User: My target is CyaY, an iron-sulfur cluster assembly protein from Mannheimia succiniciproducens, and my binder is an antibody Fv.

Target: MNIAEFHQNIDQIWDSIEEQLENQDIDADCERQGAVFTITFENRTQIVINKQEPLLELWLASKLGGFHFSYKNGDWLNYEGKRFWDCLAQACAAHGEEVSFA

Starting binder: VH: QVQLQESGPGLVKPSQTLSLTCSFSGFSLTNSNVAIGWIRQPSGKGLEWLAHILGSGRIDYNPSLKSRLTISKDTSKNQVSLKITSVTAADTAVYFCARNTLAINGLDSWGQGTLVTVSS VL: DIQMTQSTSSLSASVGDRVTITCRASQSINGDLNWYQQKPGKAVKLLIYWAKNLYSGVPSRFSGSGSGTDYTLTISSLQQEDFATYFCQQILGKAVTFGQGTKLEIK

Backbone model:
Amino acid sequence: MNIAEFHQNIDQIWDSIEEQLENQDIDADCERQGAVFTITFENRTQIVINKQEPLLELWLASKLGGFHFSYKNGDWLNYEGKRFWDCLAQACAAHGEEVSFA
Amino acid sequence: QVQLQESGPGLVKPSQTLSLTCSFSGFSLTNSNVAIGWIRQPSGKGLEWLAHILGSGRIDYNPSLKSRLTISKDTSKNQVSLKITSVTAADTAVYFCARNTLAINGLDSWGQGTLVTVSS
Amino acid sequence: DIQMTQSTSSLSASVGDRVTITCRASQSINGDLNWYQQKPGKAVKLLIYWAKNLYSGVPSRFSGSGSGTDYTLTISSLQQEDFATYFCQQILGKAVTFGQGTKLEIK
Repeated sequence: MNIAEFHQNIDQIWDSIEEQLENQDIDADCERQGAVFTITFENRTQIVINKQEPLLELWLASKLGGFHFSYKNGDWLNYEGKRFWDCLAQACAAHGEEVSFA
Repeated sequence: QVQLQESGPGLVKPSQTLSLTCSFSGFSLTNSNVAIGWIRQPSGKGLEWLAHILGSGRIDYNPSLKSRLTISKDTSKNQVSLKITSVTAADTAVYFCARNTLAINGLDSWGQGTLVTVSS
Repeated sequence: DIQMTQSTSSLSASVGDRVTITCRASQSINGDLNWYQQKPGKAVKLLIYWAKNLYSGVPSRFSGSGSGTDYTLTISSLQQEDFATYFCQQILGKAVTFGQGTKLEIK
């Protein structure tokens, strides 16, 4: 995966997050600022997702801690083999919102 | 170094508007990951949350006081203002501003507080 | 709004004692609770966030525990500088509420 593919892939993930939160009527605000995507919940807690371009990694920070994902076999996986989408759903649940990501 | 300092009138007469200013340094309120909160404490009593203003511009008020509160920010001056209308003796308290770091949702830096007395 | 109750308003202890301060929520708050220390004439300090996480720079003798509605702050070996008032705060709701405080005094 080159740098252009890295950005394109993650930008599609960010578009999908916004769409799926909206389609499920989740009470959360999304904001993009450079390499950082932020989800703010009703109680002001946040999930922060950022691009780590030098490492070609996708990073997720939430109430559950920090997770780092690399692109492998068509999926973003952490060092334990967990998928980004599953970790994001777990993070949203910890922040009080049940969300199903496809 | 993060610092916050409250300033206020000290003495306010009943029915007037109380105006408070929080001046801060060491961080910027343009960052969506921070907020400024206002908290008050009547003498010998507990803490009461008044309002938050987020770097994004979102405002949250204590619902029991919402009709009397107005919070605003001036990010170029690193200041946040709070107004409380129609004050009574029940509004006599020490008023604090504090930074809320939203990643932990914690009030992790507080000013020293400013006393406001409502008296005739 | 979620009500926070600290049933003990003051507590006497000696240097070296193990001290436990309790806080109860009116509903389950799933560990969304912070602890603060207040001393006269000084800025309030964050001690513990999300029930059990020690804030940066806070001495390791402080710890937090609990779940559901019942939470505790523990000081494992009380120091002279620990005599203060301690507040819990729930952060589950949009509206923030604090406990009434527990004043820790020299015995």

What is the site like?

Advisor: It lies mostly on strands, which carry the target's Glu31, Arg44 and Gln46, while loops supply Glu42, Asn43 and Lys63. All structures and binding effects here are computed, not measured. Numbering is sequential along each chain, and binder residues are marked heavy or light. Each step is compared with the parent sequence, the best design so far.

User: Heavy Leu54 rests against target Arg44, and the backbone of light Leu92 hydrogen-bonds to target Asn43. Should I prioritize heavy L54Y/light L92Q?

Advisor: No, predicted binding falls sharply. No reliable bound structure emerges, so contacts cannot show which replacement is responsible.

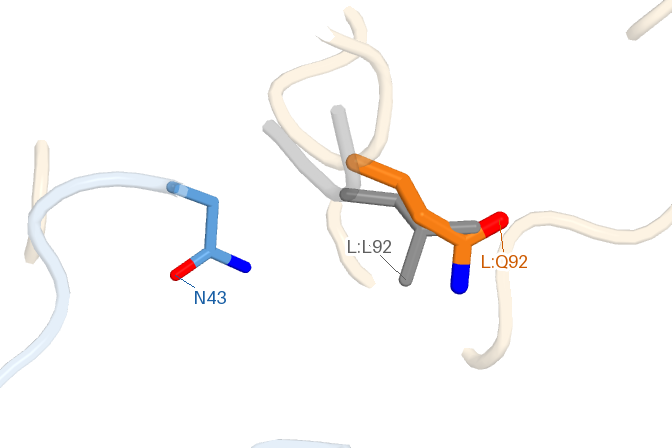
Light L92Q is overlaid on the parent's pose near Asn43, with the old side chain gray, the new one orange and the target blue. In every panel, a dashed line is a polar contact in that particular model; the text counts only contacts that most of the models share.

User: Heavy Leu102 lies against target Gln46. Is heavy L102E better, worse or the same?

Advisor: Far worse, as predicted, with no dependable placement on the target. A carboxylate may be costly to shield from water where leucine fits.

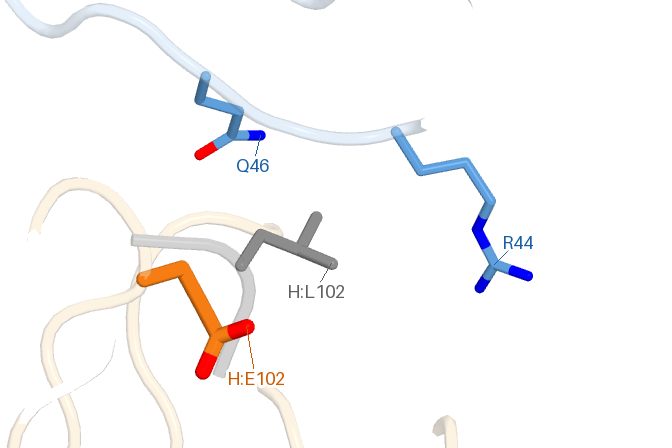
Heavy L102E is shown with target Arg44 and Gln46.

User: Light Gly31 has no lasting contact, while light Lys94 leans on target Glu42 and bonds through its backbone to target Arg44. Would light G31N/K94Y make a stronger or weaker binder?

Advisor: Much weaker, by prediction, and its position is uncertain. Losing a positive charge beside Glu42 could matter, but the two replacements are not separated.

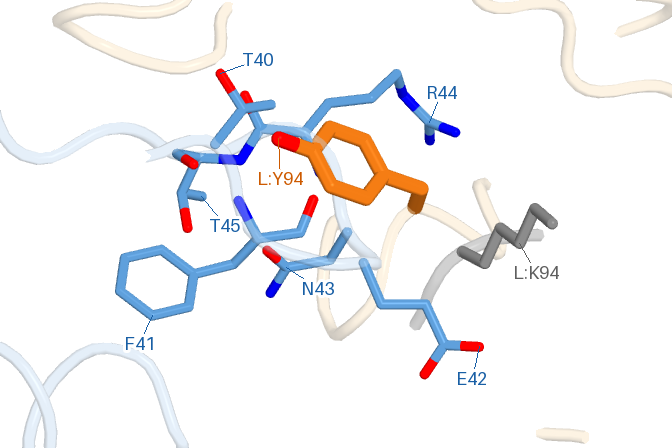
Light K94Y is overlaid on the parent's pose near target Glu42, Asn43 and Arg44.

User: Light Ile91 only grazes target Asn43. True or false: with light I91T, the binder no longer binds as well as the parent sequence.

Advisor: False; it is predicted to bind better, and I91T is carried forward. Threonine also just grazes Asn43, so the contacts do not explain the gain.

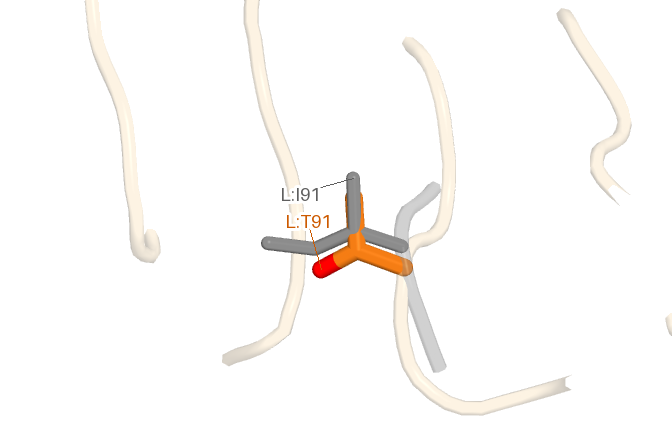
Light I91T is shown with no target residue close enough to draw.

User: Heavy Asp60 forms a salt bridge with target Arg44. Should heavy D60R be a priority?

Advisor: No, computed binding drops steeply, and no convincing complex forms. The replacement probably turns attraction to Arg44 into repulsion.

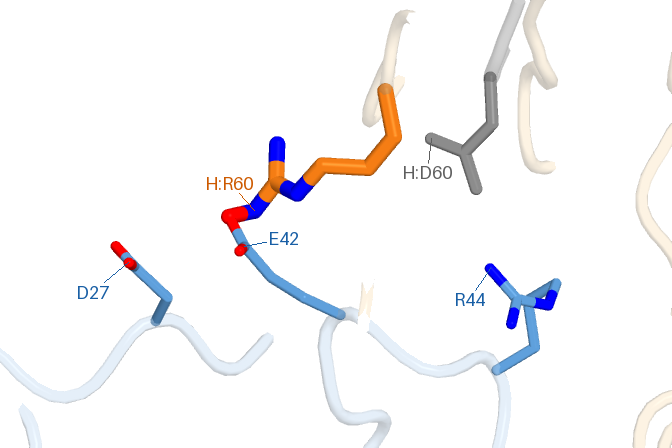
Heavy D60R is shown with target Asp27, Glu42 and Arg44.

User: Heavy Ser32 bonds through its backbone to target Gln46, and light Ala95 makes no consistent contact. How does heavy S32V/light A95P compare with the parent sequence?

Advisor: It is predicted to be far worse, with no trustworthy pose. Proline might distort the third light-chain loop, although neither replacement is tested alone.

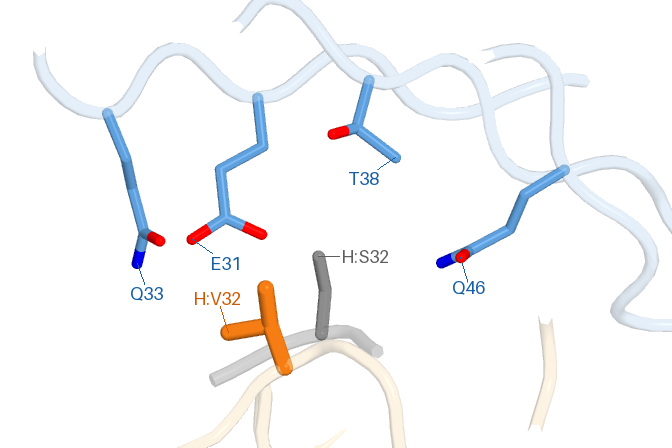
Heavy S32V is overlaid on the parent's pose near target Glu31, Gln33, Thr38 and Gln46.

User: Heavy Arg58 hydrogen-bonds to the backbone of target Phe41 and Glu42 and rests on Glu42, despite the positive target Arg44 nearby. Would you call heavy R58K stronger or weaker?

Advisor: Weaker, in the prediction. Lysine only brushes target Asp29, Phe41 and Glu42. Since the charge is unchanged, arginine's reach and branched hydrogen-bonding group probably matter.

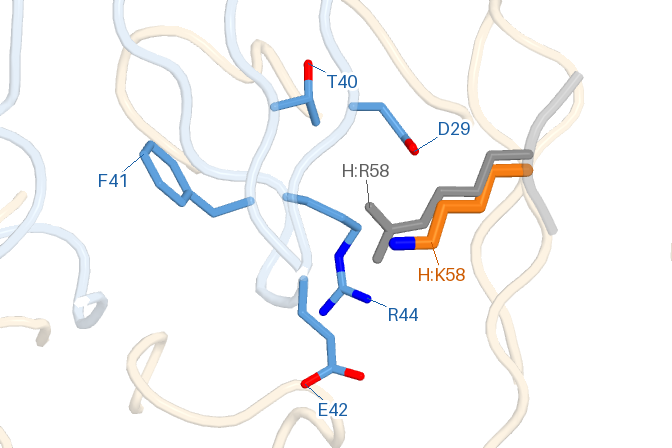
Heavy R58K is shown with target Asp29, Phe41, Glu42 and Arg44.

User: Heavy S32I/D60A changes the serine whose backbone bonds to target Gln46 and the aspartate paired with target Arg44. True or false: it binds less well.

Advisor: True, modelled binding is weaker. Heavy Ile32 sits against target Glu31 and Thr38, but heavy Ala60 holds no contact. Heavy Asn33, His52 and Ser56 gain hydrogen bonds to target Gln46, Arg44 and Asp29 respectively, while heavy Leu54 leaves Arg44 and heavy Arg58 loses its bonds to the target backbone. Removing the salt bridge may drive this rearrangement, though isoleucine could contribute.

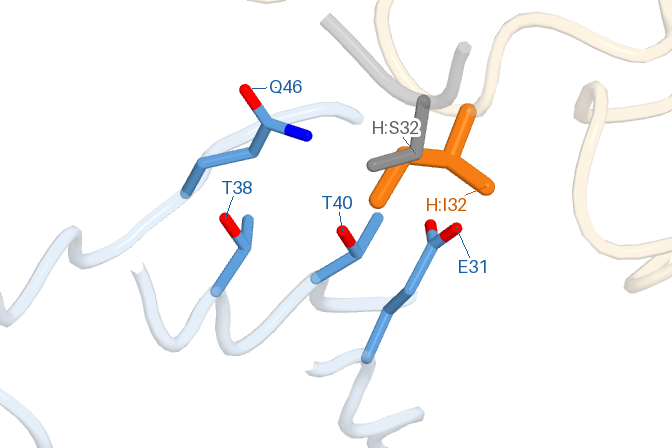
Heavy S32I is shown with target Glu31, Thr38, Thr40 and Gln46.

User: Heavy S32H/R58E changes that same serine and the arginine holding the backbone of target Phe41 and Glu42. Should I prioritize it?

Advisor: No, expected binding falls greatly, leaving the pose unresolved. Glutamate cannot donate arginine's hydrogen bonds and may repel Glu42, but histidine's share is not isolated.

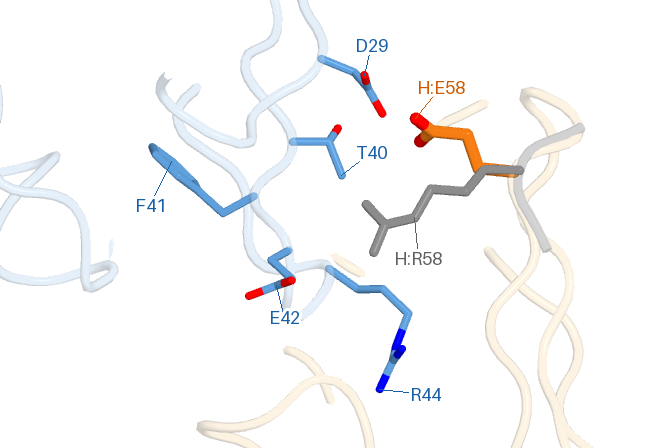
Heavy R58E is overlaid on the parent's pose near target Phe41, Glu42 and Arg44.

User: Light K94S replaces the lysine touching target Glu42 and Arg44. Is it better, worse or the same?

Advisor: Far worse, by prediction. Serine keeps both the Glu42 contact and the backbone bond to Arg44, so the contacts do not account for it. Lysine's attraction to the acidic Glu42 may be what is missing, as it would be with tyrosine.

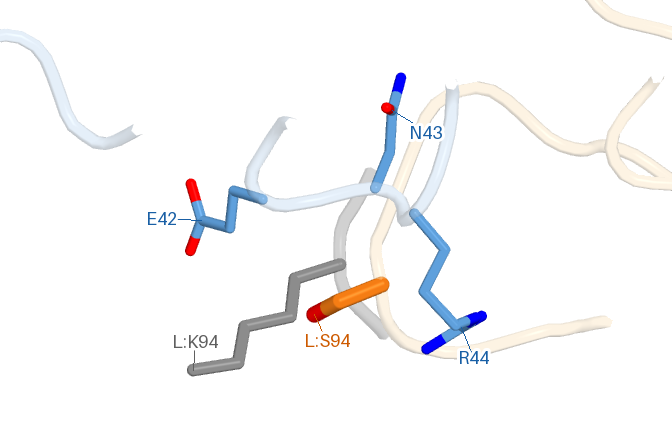
Light K94S is shown with target Glu42, Asn43 and Arg44.

User: Heavy L102A shortens the leucine lying against target Gln46. Is the result stronger or weaker?

Advisor: Much weaker, as computed. Alanine still meets Gln46, but heavy Arg58 loses its bonds to the target backbone and its proximity to target Arg44. Leucine's bulk may keep the wider interface aligned.

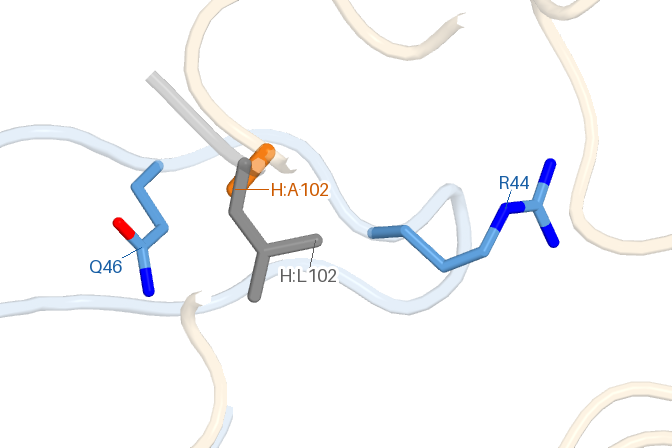
Heavy L102A is shown with target Arg44 and Gln46.

User: Heavy L102D/light G93S changes that leucine and a glycine that skims target Asn43 and Arg44. True or false: it no longer matches the parent sequence.

Advisor: True, it is predicted to bind far less well, with no credible placement. Serine's effect is unknown, but the result fits a need for a sizeable nonpolar residue at heavy 102.

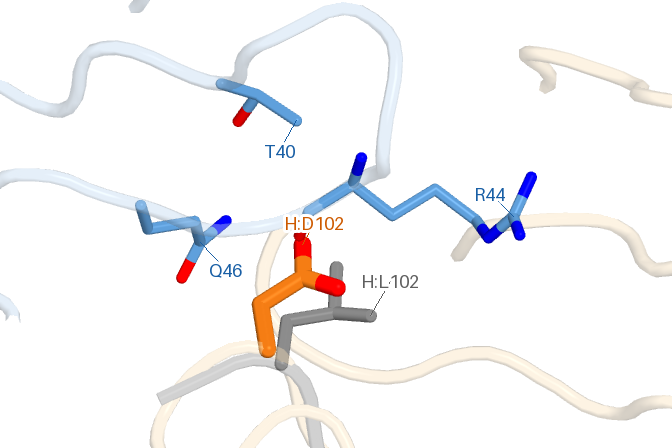
Heavy L102D is overlaid on the parent's pose near target Thr40, Arg44 and Gln46.

User: Heavy Ser32 and light Leu92 make backbone hydrogen bonds to target Gln46 and Asn43 respectively. Should I prioritize heavy S32H/light L92K?

Advisor: Yes, predicted binding rises, and both replacements join the parent sequence. The backbone bonds persist, and histidine hydrogen-bonds to target Glu31. That bond may help, though lysine could too. Histidine's acceptance here suggests that heavy R58E caused the earlier loss.

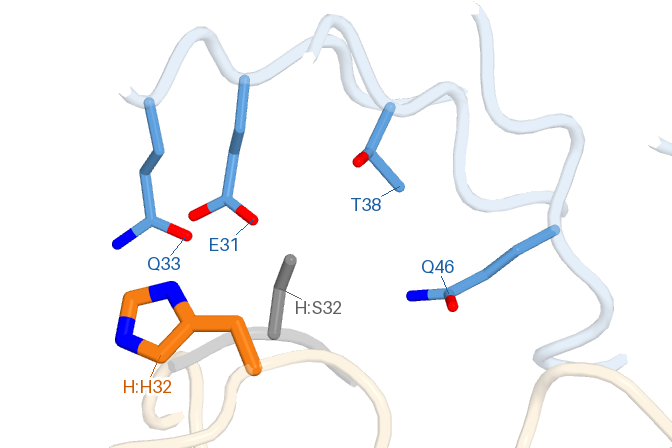
Heavy S32H is shown with target Glu31, Gln33, Thr38 and Gln46.

User: Heavy Arg58 bonds to target Phe41 and Glu42, and light Gly93 skims target Asn43 and Arg44. Is heavy R58F/light G93E better, worse or the same?

Advisor: Far worse in the prediction, with no reliable complex. Phenylalanine cannot make arginine's hydrogen bonds, and glutamate may crowd the space beside the target loop; either could be responsible.

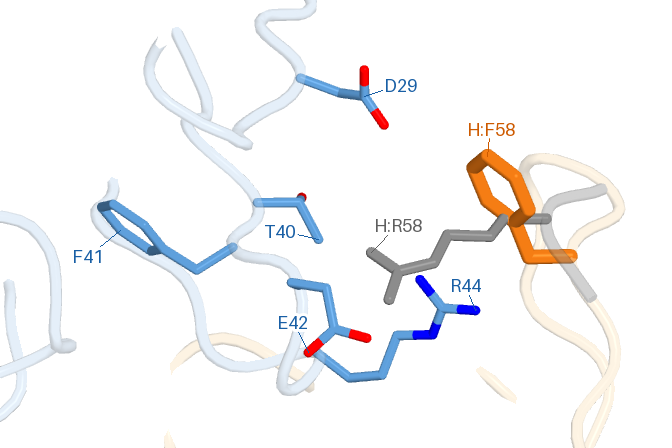
Heavy R58F is shown with target Asp29, Phe41, Glu42 and Arg44.

User: Heavy His32 hydrogen-bonds to target Glu31 and, through its backbone, to target Gln46. Would heavy H32Y be stronger or weaker?

Advisor: Neither; predicted binding is comparable, so histidine stays. Tyrosine keeps the backbone bond and trades the Glu31 bond for packing against target Gln33, Val36 and Thr38, apparently an even exchange.

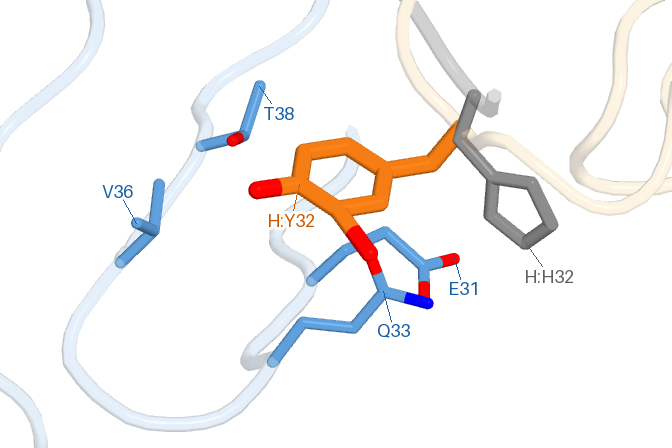
Heavy H32Y is shown with target Glu31, Gln33, Val36 and Thr38.

User: Heavy H32V/A103L changes that histidine and an alanine that only brushes target Gln46. True or false: it binds less well than the parent sequence.

Advisor: False; it is predicted to bind far better, and both replacements are kept. Heavy Val32 nestles against target Glu31 and Gln33, with backbone bonds to Gln33 and Gln46, while heavy Leu103 reaches target Val48 and Ala61. Heavy Thr30 gains a backbone bond to target Gln33, heavy Asn33 bonds to target Thr38, and heavy Ser56 meets target Glu31.

Covering the nonpolar patch plausibly helps, but neither replacement can take sole credit. Valine's presence here also points toward light A95P as the earlier problem, although the backgrounds differ.

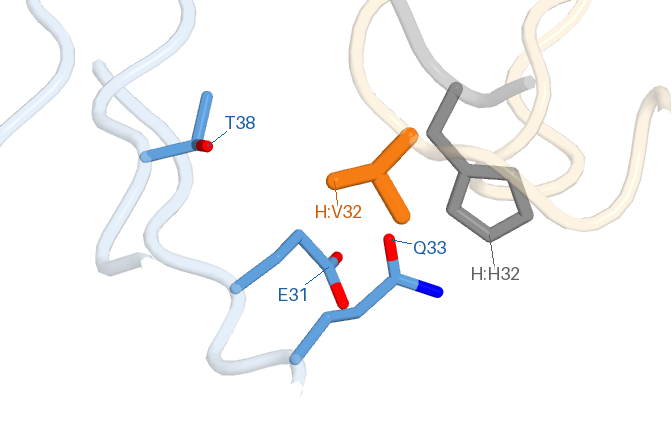
Heavy H32V is shown with target Glu31, Gln33 and Thr38.

User: Which design is best overall?

Advisor: The one carrying heavy S32V/A103L and light I91T/L92K. It is predicted to bind far better than the start, with a confidently modelled interface.

Its sequence: VH: QVQLQESGPGLVKPSQTLSLTCSFSGFSLTNVNVAIGWIRQPSGKGLEWLAHILGSGRIDYNPSLKSRLTISKDTSKNQVSLKITSVTAADTAVYFCARNTLLINGLDSWGQGTLVTVSS VL: DIQMTQSTSSLSASVGDRVTITCRASQSINGDLNWYQQKPGKAVKLLIYWAKNLYSGVPSRFSGSGSGTDYTLTISSLQQEDFATYFCQQTKGKAVTFGQGTKLEIK

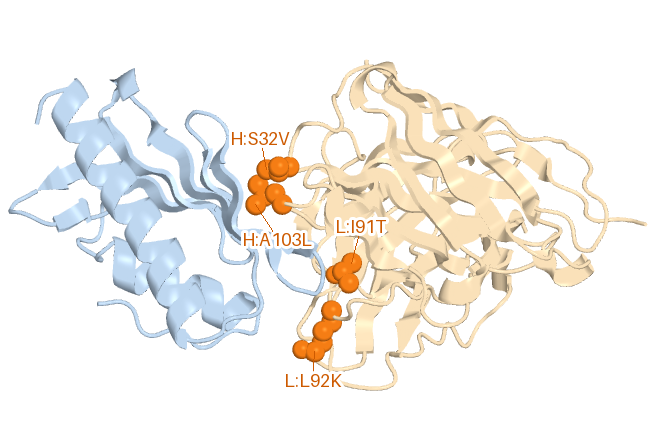
The whole complex shows the target in pale blue and the binder in pale orange, with side chains that differ from the start as orange spheres.

User: What does this target want from a binder?

Advisor: Around target Glu42 and Arg44, the predictions favor specific charged residues: arginine at heavy 58 for the target backbone, aspartate at heavy 60 for the salt bridge, and lysine at light 94. They favor leucine at heavy 102 against target Gln46, and threonine over isoleucine at light 91. Leucine at heavy 103, covering target Val48 and Ala61, is favored together with valine at heavy 32, a position that accepts varied side chains.

Heavy Asn105 and the backbone of light 92 hold target Asn43, while light Asp32 and Trp50 meet target Lys63, though no step isolates those contacts. The predictions argue against shrinking heavy 102 or making it acidic, reversing the charge at heavy 60, removing the lysine at light 94, or replacing heavy Arg58, even with lysine.